# Fitting a Minibinder to a Strand Edge and a Helix Face on an ACT Domain

The target is an ACT domain-containing protein from unclassified Streptomyces; the sequence used may be one domain of it. ACT domains are small folds, often found in proteins regulated by amino acids.

Target sequence: MTLTRSDALPEVVTACHTLTVTVQDGGHALTRISATLNNLSVRALSYRASDGGGLAVCEIVVPVADSPRAQAKLLRCVDIVGLTARPARGLPVEPS

The binder is a 64-residue minibinder.

Starting binder sequence: MKKRAEFLFRFKRGGGEAIIIVKLEENDDGSKSLEVNIINTGDAWQFFMDKLKDVLELVEKFLQ

The two are predicted to dock like this:
């Protein structure tokens, strides 16, 4: 019951990665990123952009099992100028 | 005067659910910002991609 293996954690702390992508072409990039990941288990996606120029930021939460494939697919997307991945303990209930 | 619009789209089927929240903001100085949050379960992401595309086309026009 107190087993907290990352691959066995049942509910609030799931074994996910948060992928942070920096994109050049705001609204078009969001559509393209979403379609690029269409066959993966995307749990959440957050996109923020403004018309003030510069780059938009997209954060994508996927299970760890999907993370390498998601990263490979995103790196083929020409709109993306930056990509990082980190463990997604950043779901609202896990900050400790 | 700051202008705001918020849209919530919910697509649901027996194998999952996709929720999209779009927040559009135009500030007093004319600048615009966009925030899109998508949360989905099961196979909803792939299954609802056509609907997601329709939503994303809408938000694309906001930053033109």
């Amino acid at each position: 019951m107190t087993l907290t293996r990352s691959d066995a954690l049942p509910e609030v702390v799931t074994a996910c990665h948060t992928l942070t992508v920096t994109v050049q072409d705001g609204g078009h990039a969001l559509t393209r990123i979403s379609a690029t990941l269409n066959n993966l288990s995307v749990r959440a996606l957050s996109y923020r952009a403004s018309d003030g120029g510069g780059l938009a930021v997209c954060e994508i939460v996927v299970p760890v099992a999907d993370s390498p494939r998601a990263q490979a697919k995103l790196l083929r997307c020409v709109d993306i100028v930056g990509l990082t991945a980190r463990p997604a303990r950043g779901l609202p209930v896990e900050p400790s | 005067m700051k202008k705001r619009a918020e849209f919530l789209f919910r697509f649901k089927r027996g194998g999952g659910e996709a929720i999209i929240i779009v927040k559009l903001e135009e500030n007093d100085d004319g600048s615009k910002s966009l925030e899109v949050n998508i949360i989905n379960t099961g196979d909803a992401w792939q299954f609802f991609m056509d609907k997601l595309k329709d939503v994303l086309e809408l938000v694309e026009k906001f930053l033109q």

The site poses two chemical problems side by side. One is a β-strand, target residues Arg43 to Ser50, whose backbone needs hydrogen-bonding partners. The other is a helix, reaching from about Ala29 to Leu37, that offers small side chains such as Ser34 and Ala35 beside greasy ones such as Leu30, with polar loops at both ends.

The starting binder answers with two elements. Its third strand runs along the target strand, exchanging backbone hydrogen bonds with Arg43, Leu45, Tyr47, Ala49 and Asp51. Its helix lies over the target helix, with Trp45, Met49, Leu56 and Glu60 facing the target and Leu63 reaching Ala49 and Ser50. Each variant below changes one binder residue in the running best, which at first is this starting design.

All structures and outcomes here are computed: each verdict on binding comes from a predicted interface score, not a measurement.

## Trp45Tyr

Trp45 sits near the start of the binder's helix. Its broad ring lies against target residues Ser34, Asn38 and Val42, and its side chain hydrogen-bonds to the backbone of Leu37. The substitution keeps an aromatic ring but makes it smaller and gives it a hydroxyl.

The variant is far inferior by the score, so Trp45 stays. Tyr45 touches Leu40 and Ser41 instead, with a hydrogen bond to Ser41, and all of tryptophan's original contacts are gone. Farther along the helix, Met49 and Leu63 also lose their contacts. The likely reason is that the smaller ring cannot cover the same surface.

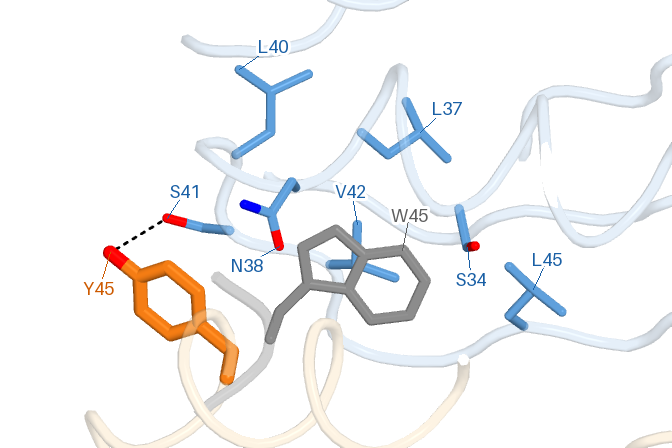
Trp45Tyr, with the old side chain in gray, the new one in orange, and target residues Ser34, Leu37, Asn38, Leu40, Ser41, Val42 and Leu45 in blue. Throughout, dashed lines are the polar contacts of just the one model drawn; the discussion ignores those that don't recur across predictions.

## Val36Asn

Val36 lies mid-strand in the binder. Its side chain rests on the target's Leu30, while its backbone pairs with Tyr47. Asparagine is of similar size but polar.

Predicted affinity is much lower, and valine is kept. Asn36 still touches Leu30 and keeps the backbone pairing, so the local contacts look almost unchanged; Trp45, Met49 and Glu60 each lose a contact elsewhere. A plausible reading is that a polar amide is poorly matched to greasy Leu30.

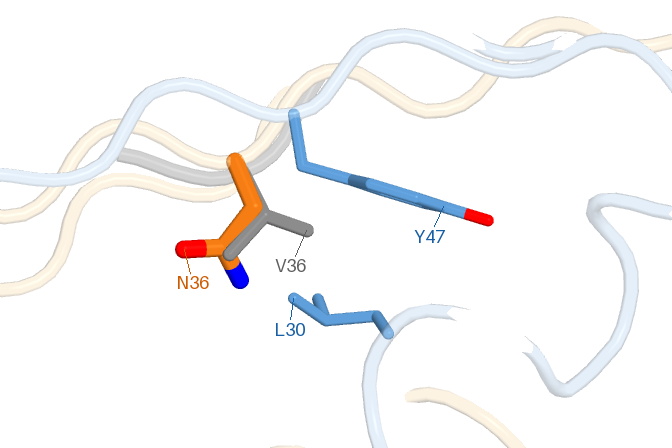
Val36Asn beside target residues Leu30 and Tyr47.

## Ile38Leu

Two residues along the same strand, Ile38 places its side chain against the target's Leu45 and pairs with that residue through the backbone. Leucine has the same number of carbons, arranged differently.

This substitution is predicted to diminish binding strongly, and the running best is unchanged. The backbone pairing survives, but the side chain no longer rests on Leu45. The binder also settles in a somewhat different position, and Trp45 gives up Ser34, Asn38 and its hydrogen bond to Leu37 for a contact with Leu40. The change in side-chain shape probably disturbs the fit, though the shift makes a single cause hard to name.

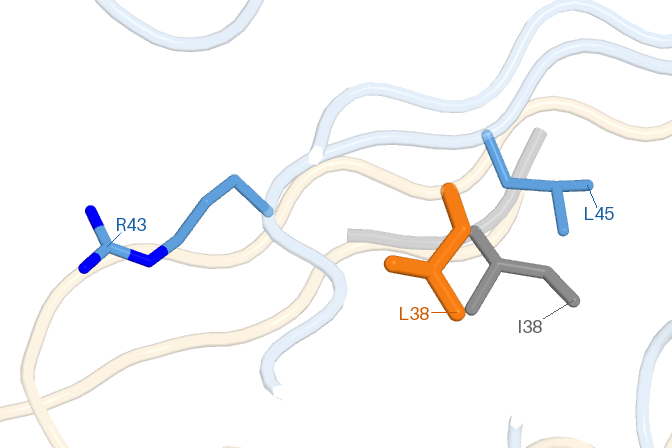
Ile38Leu beside target residues Arg43 and Leu45.

## Glu60Leu

Glu60 is near the far end of the binder's helix, where it lies against the target's His28. Leucine removes the negative charge and puts a greasy side chain in its place.

By the score the variant is far inferior, and Glu60 remains. Leu60 finds no lasting contact on the target, and Met49 and Leu63 each lose one as well. The likely cost is the loss of a charged, polar group beside a polar loop.

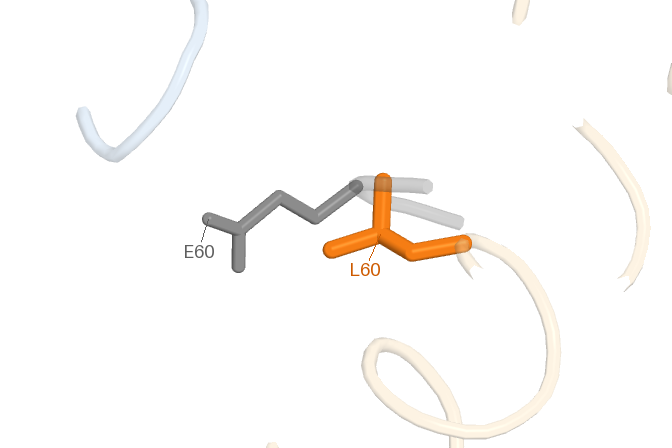
Glu60Leu, with the old binder laid onto the new pose; no target residue is close enough to be drawn.

## Glu60Thr

The same position now receives threonine, which is polar but short and uncharged. What is at stake is again the contact with His28.

Predicted affinity is again much lower, and the glutamate stays. Thr60 makes no lasting contact with the target, and Leu63 lets go of both Ala49 and Ser50. Since a greasy and a polar replacement both fail in the prediction, polarity alone seems insufficient here; glutamate's charge, its reach or both may matter.

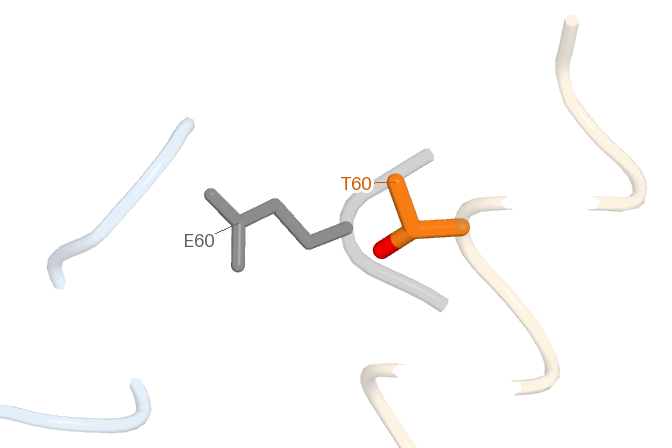
Glu60Thr, with the old binder laid onto the new pose; no target residue is close enough to be drawn.

## Lys53Phe

Lys53 is in the middle of the binder's helix and has no lasting contact with the target. Phenylalanine exchanges its flexible, charged chain for a large greasy ring.

The variant scores about level with the running best, which is therefore retained. Phe53 does reach the target, touching Ser34 and Ala35, while Trp45 loses Asn38. The new contact may be offset by that loss, but the contacts cannot settle the point.

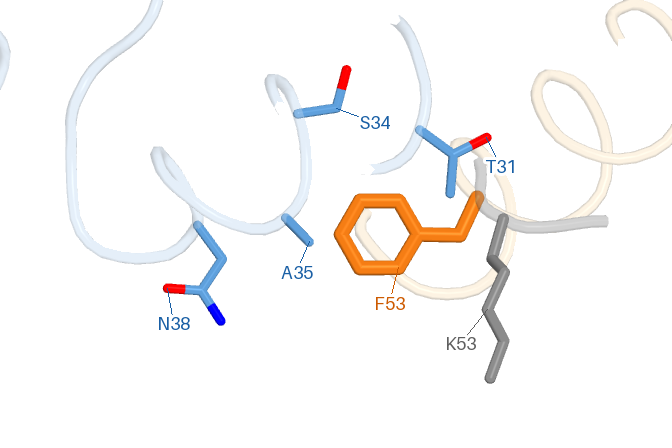
Lys53Phe beside target residues Thr31, Ser34, Ala35 and Asn38.

## Ile38Thr

Back on the strand, Ile38 still rests on Leu45. Threonine is also branched next to the backbone, as isoleucine is, but it is smaller and carries a hydroxyl.

The substitution is predicted to diminish binding by a wide margin, so isoleucine stays. Thr38 keeps the backbone pairing with Leu45 but loses the side-chain contact, and Leu63 gives up Ala49 and Ser50. Less greasy surface against Leu45 is the probable cause.

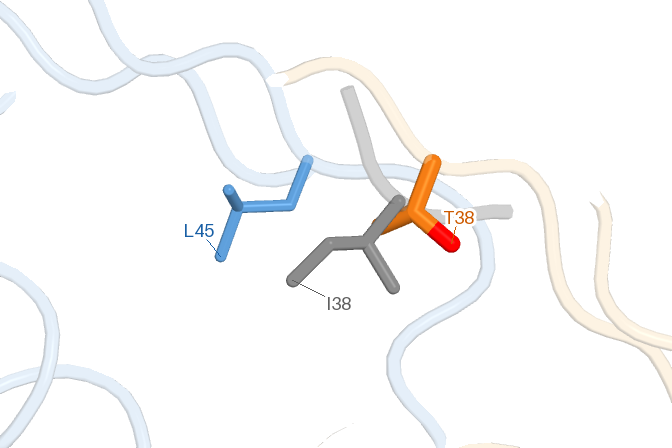
Ile38Thr beside target residue Leu45.

## Ile38Met

Methionine at this position is greasy like isoleucine, but longer, unbranched and more flexible.

The variant is inferior by the score, a plain setback rather than a large one, and Ile38 is retained. Once more the backbone pairing holds while the side chain leaves Leu45. Lys32, Met49 and Glu60 also lose contacts. Greasiness alone does not appear to be enough; the shape of isoleucine seems to matter too.

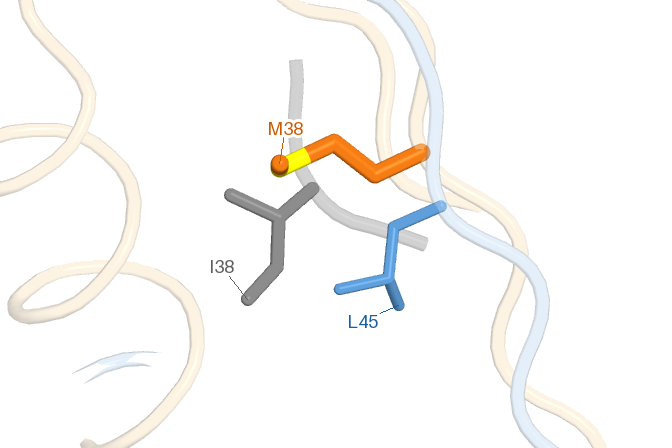
Ile38Met beside target residue Leu45.

## Met49Leu

Met49 lies one helical turn after Trp45 and touches the target's Asn38. Leucine is also greasy, but shorter and branched.

Predicted affinity is lower, and methionine stays. Leu49 touches Asn38 just as Met49 did, and no other contact changes. The contacts therefore do not explain the result.

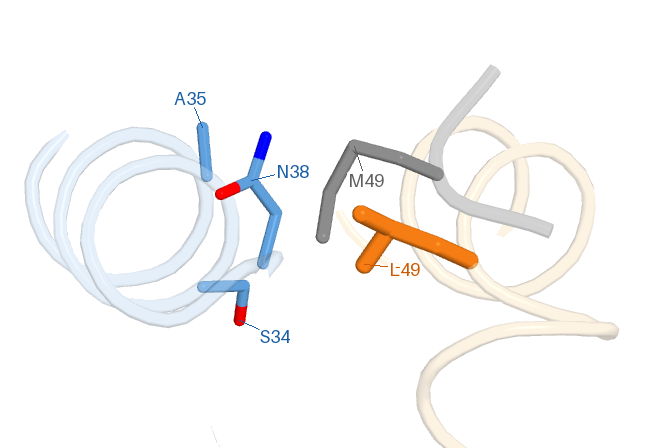
Met49Leu beside target residues Ser34, Ala35 and Asn38.

## Ser31Asp

Ser31 stands at the beginning of the binder's third strand, only just within reach of the target's Asp51. Aspartate adds a negative charge there.

The variant is far inferior by the score, leaving Ser31 in place. Asp31 now sits near Asp51, which is also negative, and Trp45 and Leu63 lose contacts farther away. Repulsion between the two acids is the likely reason.

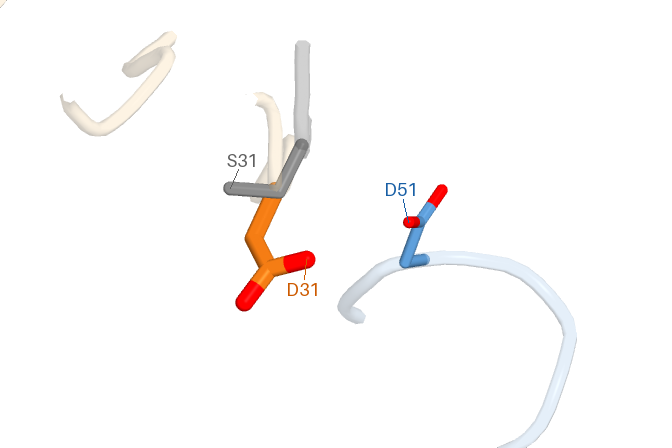
Ser31Asp beside target residue Asp51.

## Val36Ile

Val36, which rests on Leu30, is now extended by a single carbon. Isoleucine keeps the branching and the greasy character.

Even so, predicted affinity falls far below that of the running best, and valine is kept. Ile36 holds Leu30, gains Tyr47 and retains the backbone pairing. Meanwhile Glu60 loses His28, and Leu63 loses Ala49 and Ser50. The extra bulk may push the helix away from its contacts.

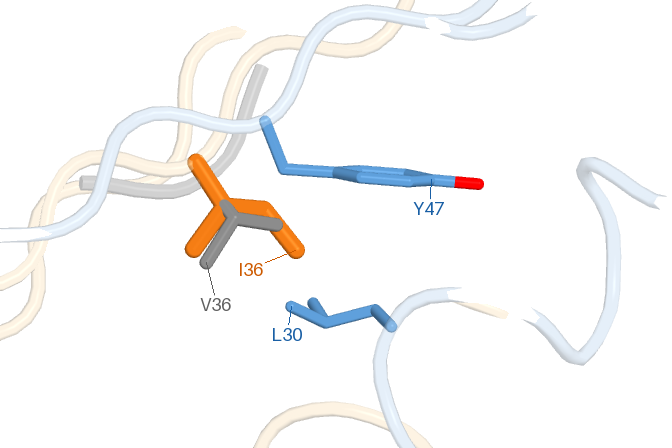
Val36Ile beside target residues Leu30 and Tyr47.

## Leu56Ile

Leu56 is on the face of the binder's helix that meets the target helix, where it touches Leu30. Isoleucine has the same number of carbons, with its branch closer to the backbone.

This substitution is predicted to boost binding, and the variant becomes the running best, so Ile56 is carried forward. Ile56 keeps Leu30 and adds Thr31. Elsewhere Asn40 gains Arg43 while Trp45 loses Asn38. The altered shape probably covers the target helix a little more fully.

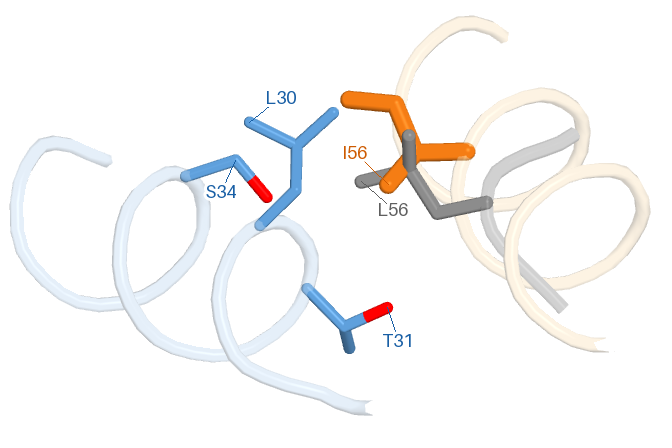
Leu56Ile beside target residues Leu30, Thr31 and Ser34.

## Ser33Glu

With Ile56 in place, attention turns to Ser33, on the binder's strand against the target's Ser50. Glutamate is longer and negatively charged.

The score barely separates this variant from the running best, and Ser33 stays. Glu33 makes only marginal contact with Ala49 and Ser50. Trp45 regains Asn38, while Asn40 loses Arg43. This edge position seems tolerant, perhaps because so little rests on the side chain.

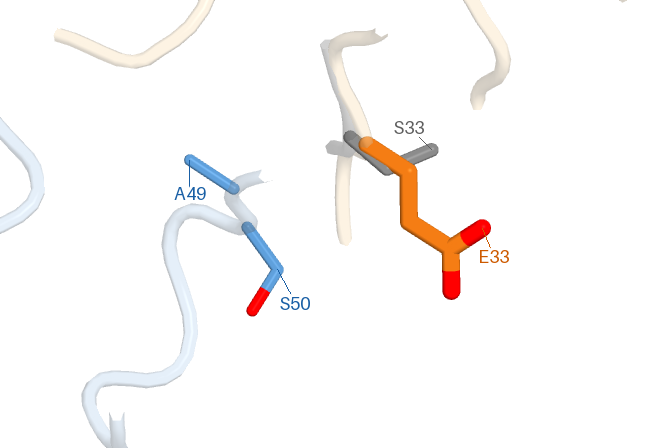
Ser33Glu beside target residues Ala49 and Ser50.

## Trp45Arg

In the running best, Trp45 covers Ser34 and Val42 and hydrogen-bonds to the backbone of Leu37. Arginine is long too, but flexible and positively charged.

The result is far inferior by the score, and tryptophan remains. Arg45 touches only Leu40, and Glu60 loses both His28 and a hydrogen bond to the backbone of Ala29. As with tyrosine, the replacement cannot reproduce tryptophan's broad, greasy coverage, which is the likely reason.

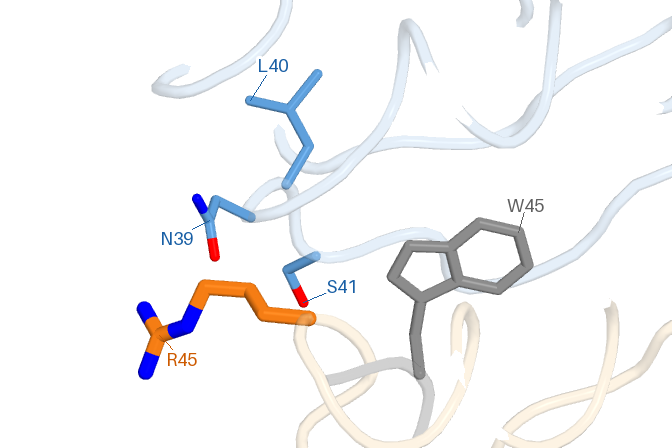
Trp45Arg, with the old binder laid onto the new pose, beside target residues Asn39, Leu40 and Ser41.

## Val36Ile with Ile56 in place

The earlier substitution at Val36 is repeated now that the neighboring helix carries Ile56. Val36 still rests on Leu30 and pairs with Tyr47.

Predicted affinity is lower again, though the drop is less severe than before, and valine is retained. Ile36 again adds Tyr47 to its contacts, while Gln64 loses a hydrogen bond to His28. An additional contact does not compensate in either background, which suggests that the space here suits valine's smaller size.

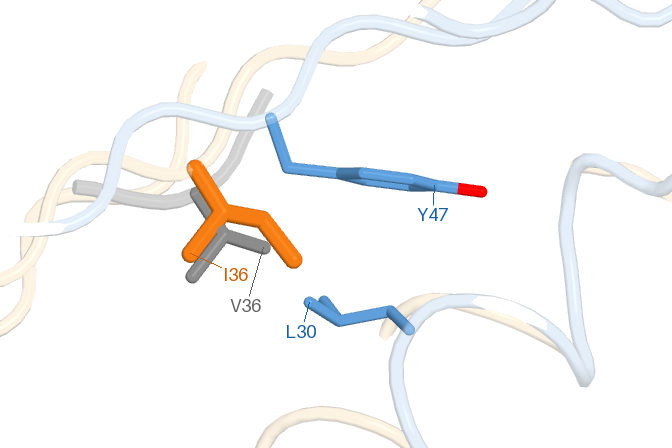
Val36Ile in the Ile56 background, beside target residues Leu30 and Tyr47.

## Lys53Leu

Lys53 still has no lasting contact with the target. Leucine is greasy like the phenylalanine tried earlier, but smaller and without a ring.

The variant is superior by the score and becomes the running best, now carrying both Ile56 and Leu53. Leu53 settles against Ser34 and Ala35. Gln46 gains Asn39, Gln64 gains a hydrogen bond to the backbone of Gly27, and Asn40 loses Arg43. A compact greasy side chain probably suits this shallow patch of small residues.

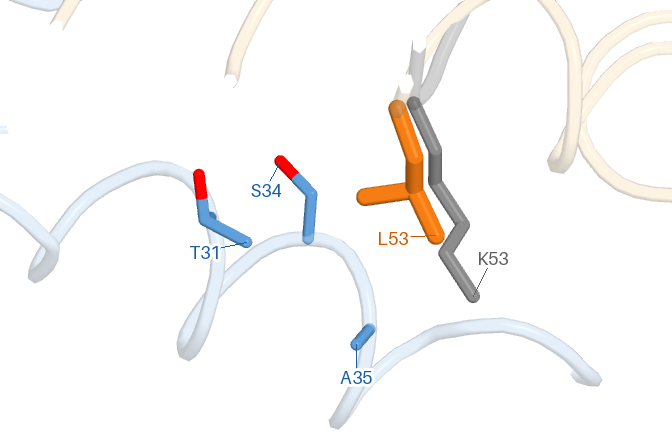
Lys53Leu beside target residues Thr31, Ser34 and Ala35.

## Asn40Ala

Asn40 lies near the end of the binder's strand. Its side chain hydrogen-bonds to the backbone of Val42, and its own backbone pairs with Arg43. Alanine removes the side-chain bond.

The two designs are nearly indistinguishable by the score, and Asn40 stays. Ala40 keeps the pairing with Arg43, and Met49 gains Ser34. The lost hydrogen bond is apparently worth little in the prediction, perhaps because the backbone pairing remains.

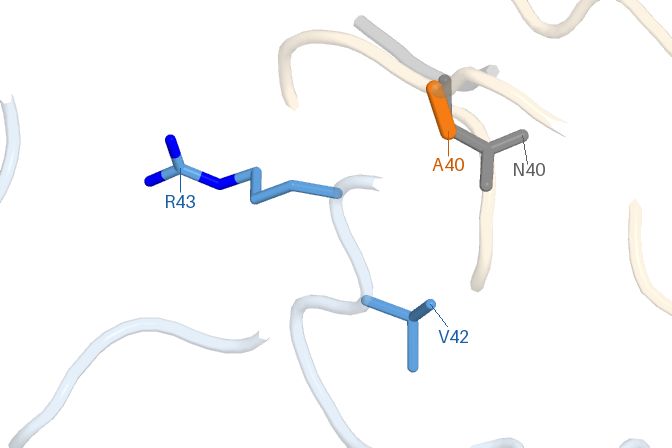
Asn40Ala beside target residues Val42 and Arg43.

## The best design

The overall best is the starting design with Leu56Ile and Lys53Leu. It is far superior to the start by the score, and its predicted interface is confident.

Final binder sequence: MKKRAEFLFRFKRGGGEAIIIVKLEENDDGSKSLEVNIINTGDAWQFFMDKLLDVIELVEKFLQ

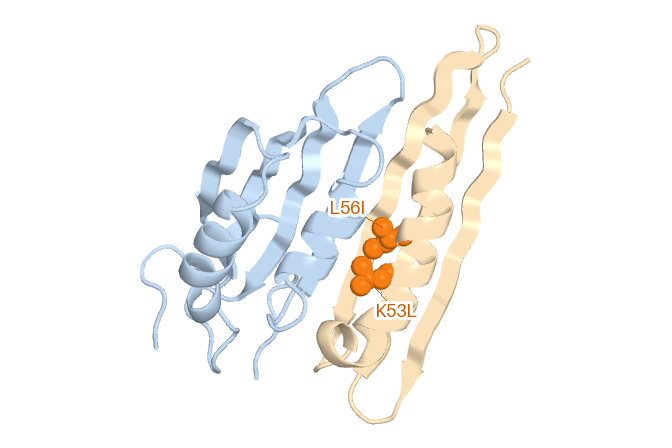
The whole final complex, with the target in pale blue, the binder in pale orange, and the side chains that differ from the start as orange spheres.

## What this target wants from a binder

The predictions favor a strand that pairs with target residues Arg43 to Asp51 through its backbone, joined to a helix that covers Leu30 to Val42.

On the strand, position 36 favors valine: polar asparagine and larger isoleucine both score lower. Position 38 favors isoleucine against Leu45, since leucine, methionine and threonine all lose that side-chain contact. Position 31 should not carry a negative charge near Asp51. Positions 33 and 40 look tolerant, at least of the single replacement tried at each.

On the helix, position 45 wants tryptophan's broad surface, which neither tyrosine nor arginine replaces. Position 49 favors methionine over leucine, for reasons the contacts do not show. Position 53 favors a greasy side chain of modest size over Ser34 and Ala35; leucine helps, whereas phenylalanine merely matches lysine, although the two were tried in different backgrounds. Position 56 favors isoleucine against Leu30 and Thr31.

Position 60 favors glutamate over leucine or threonine. In the final model it touches His28 and hydrogen-bonds around the start of the target helix, despite sitting near the negative Asp25.

The broader lesson is that counting contacts is not enough. Ile36 gains one and still scores lower, so size, shape and charge must suit the particular patch they meet.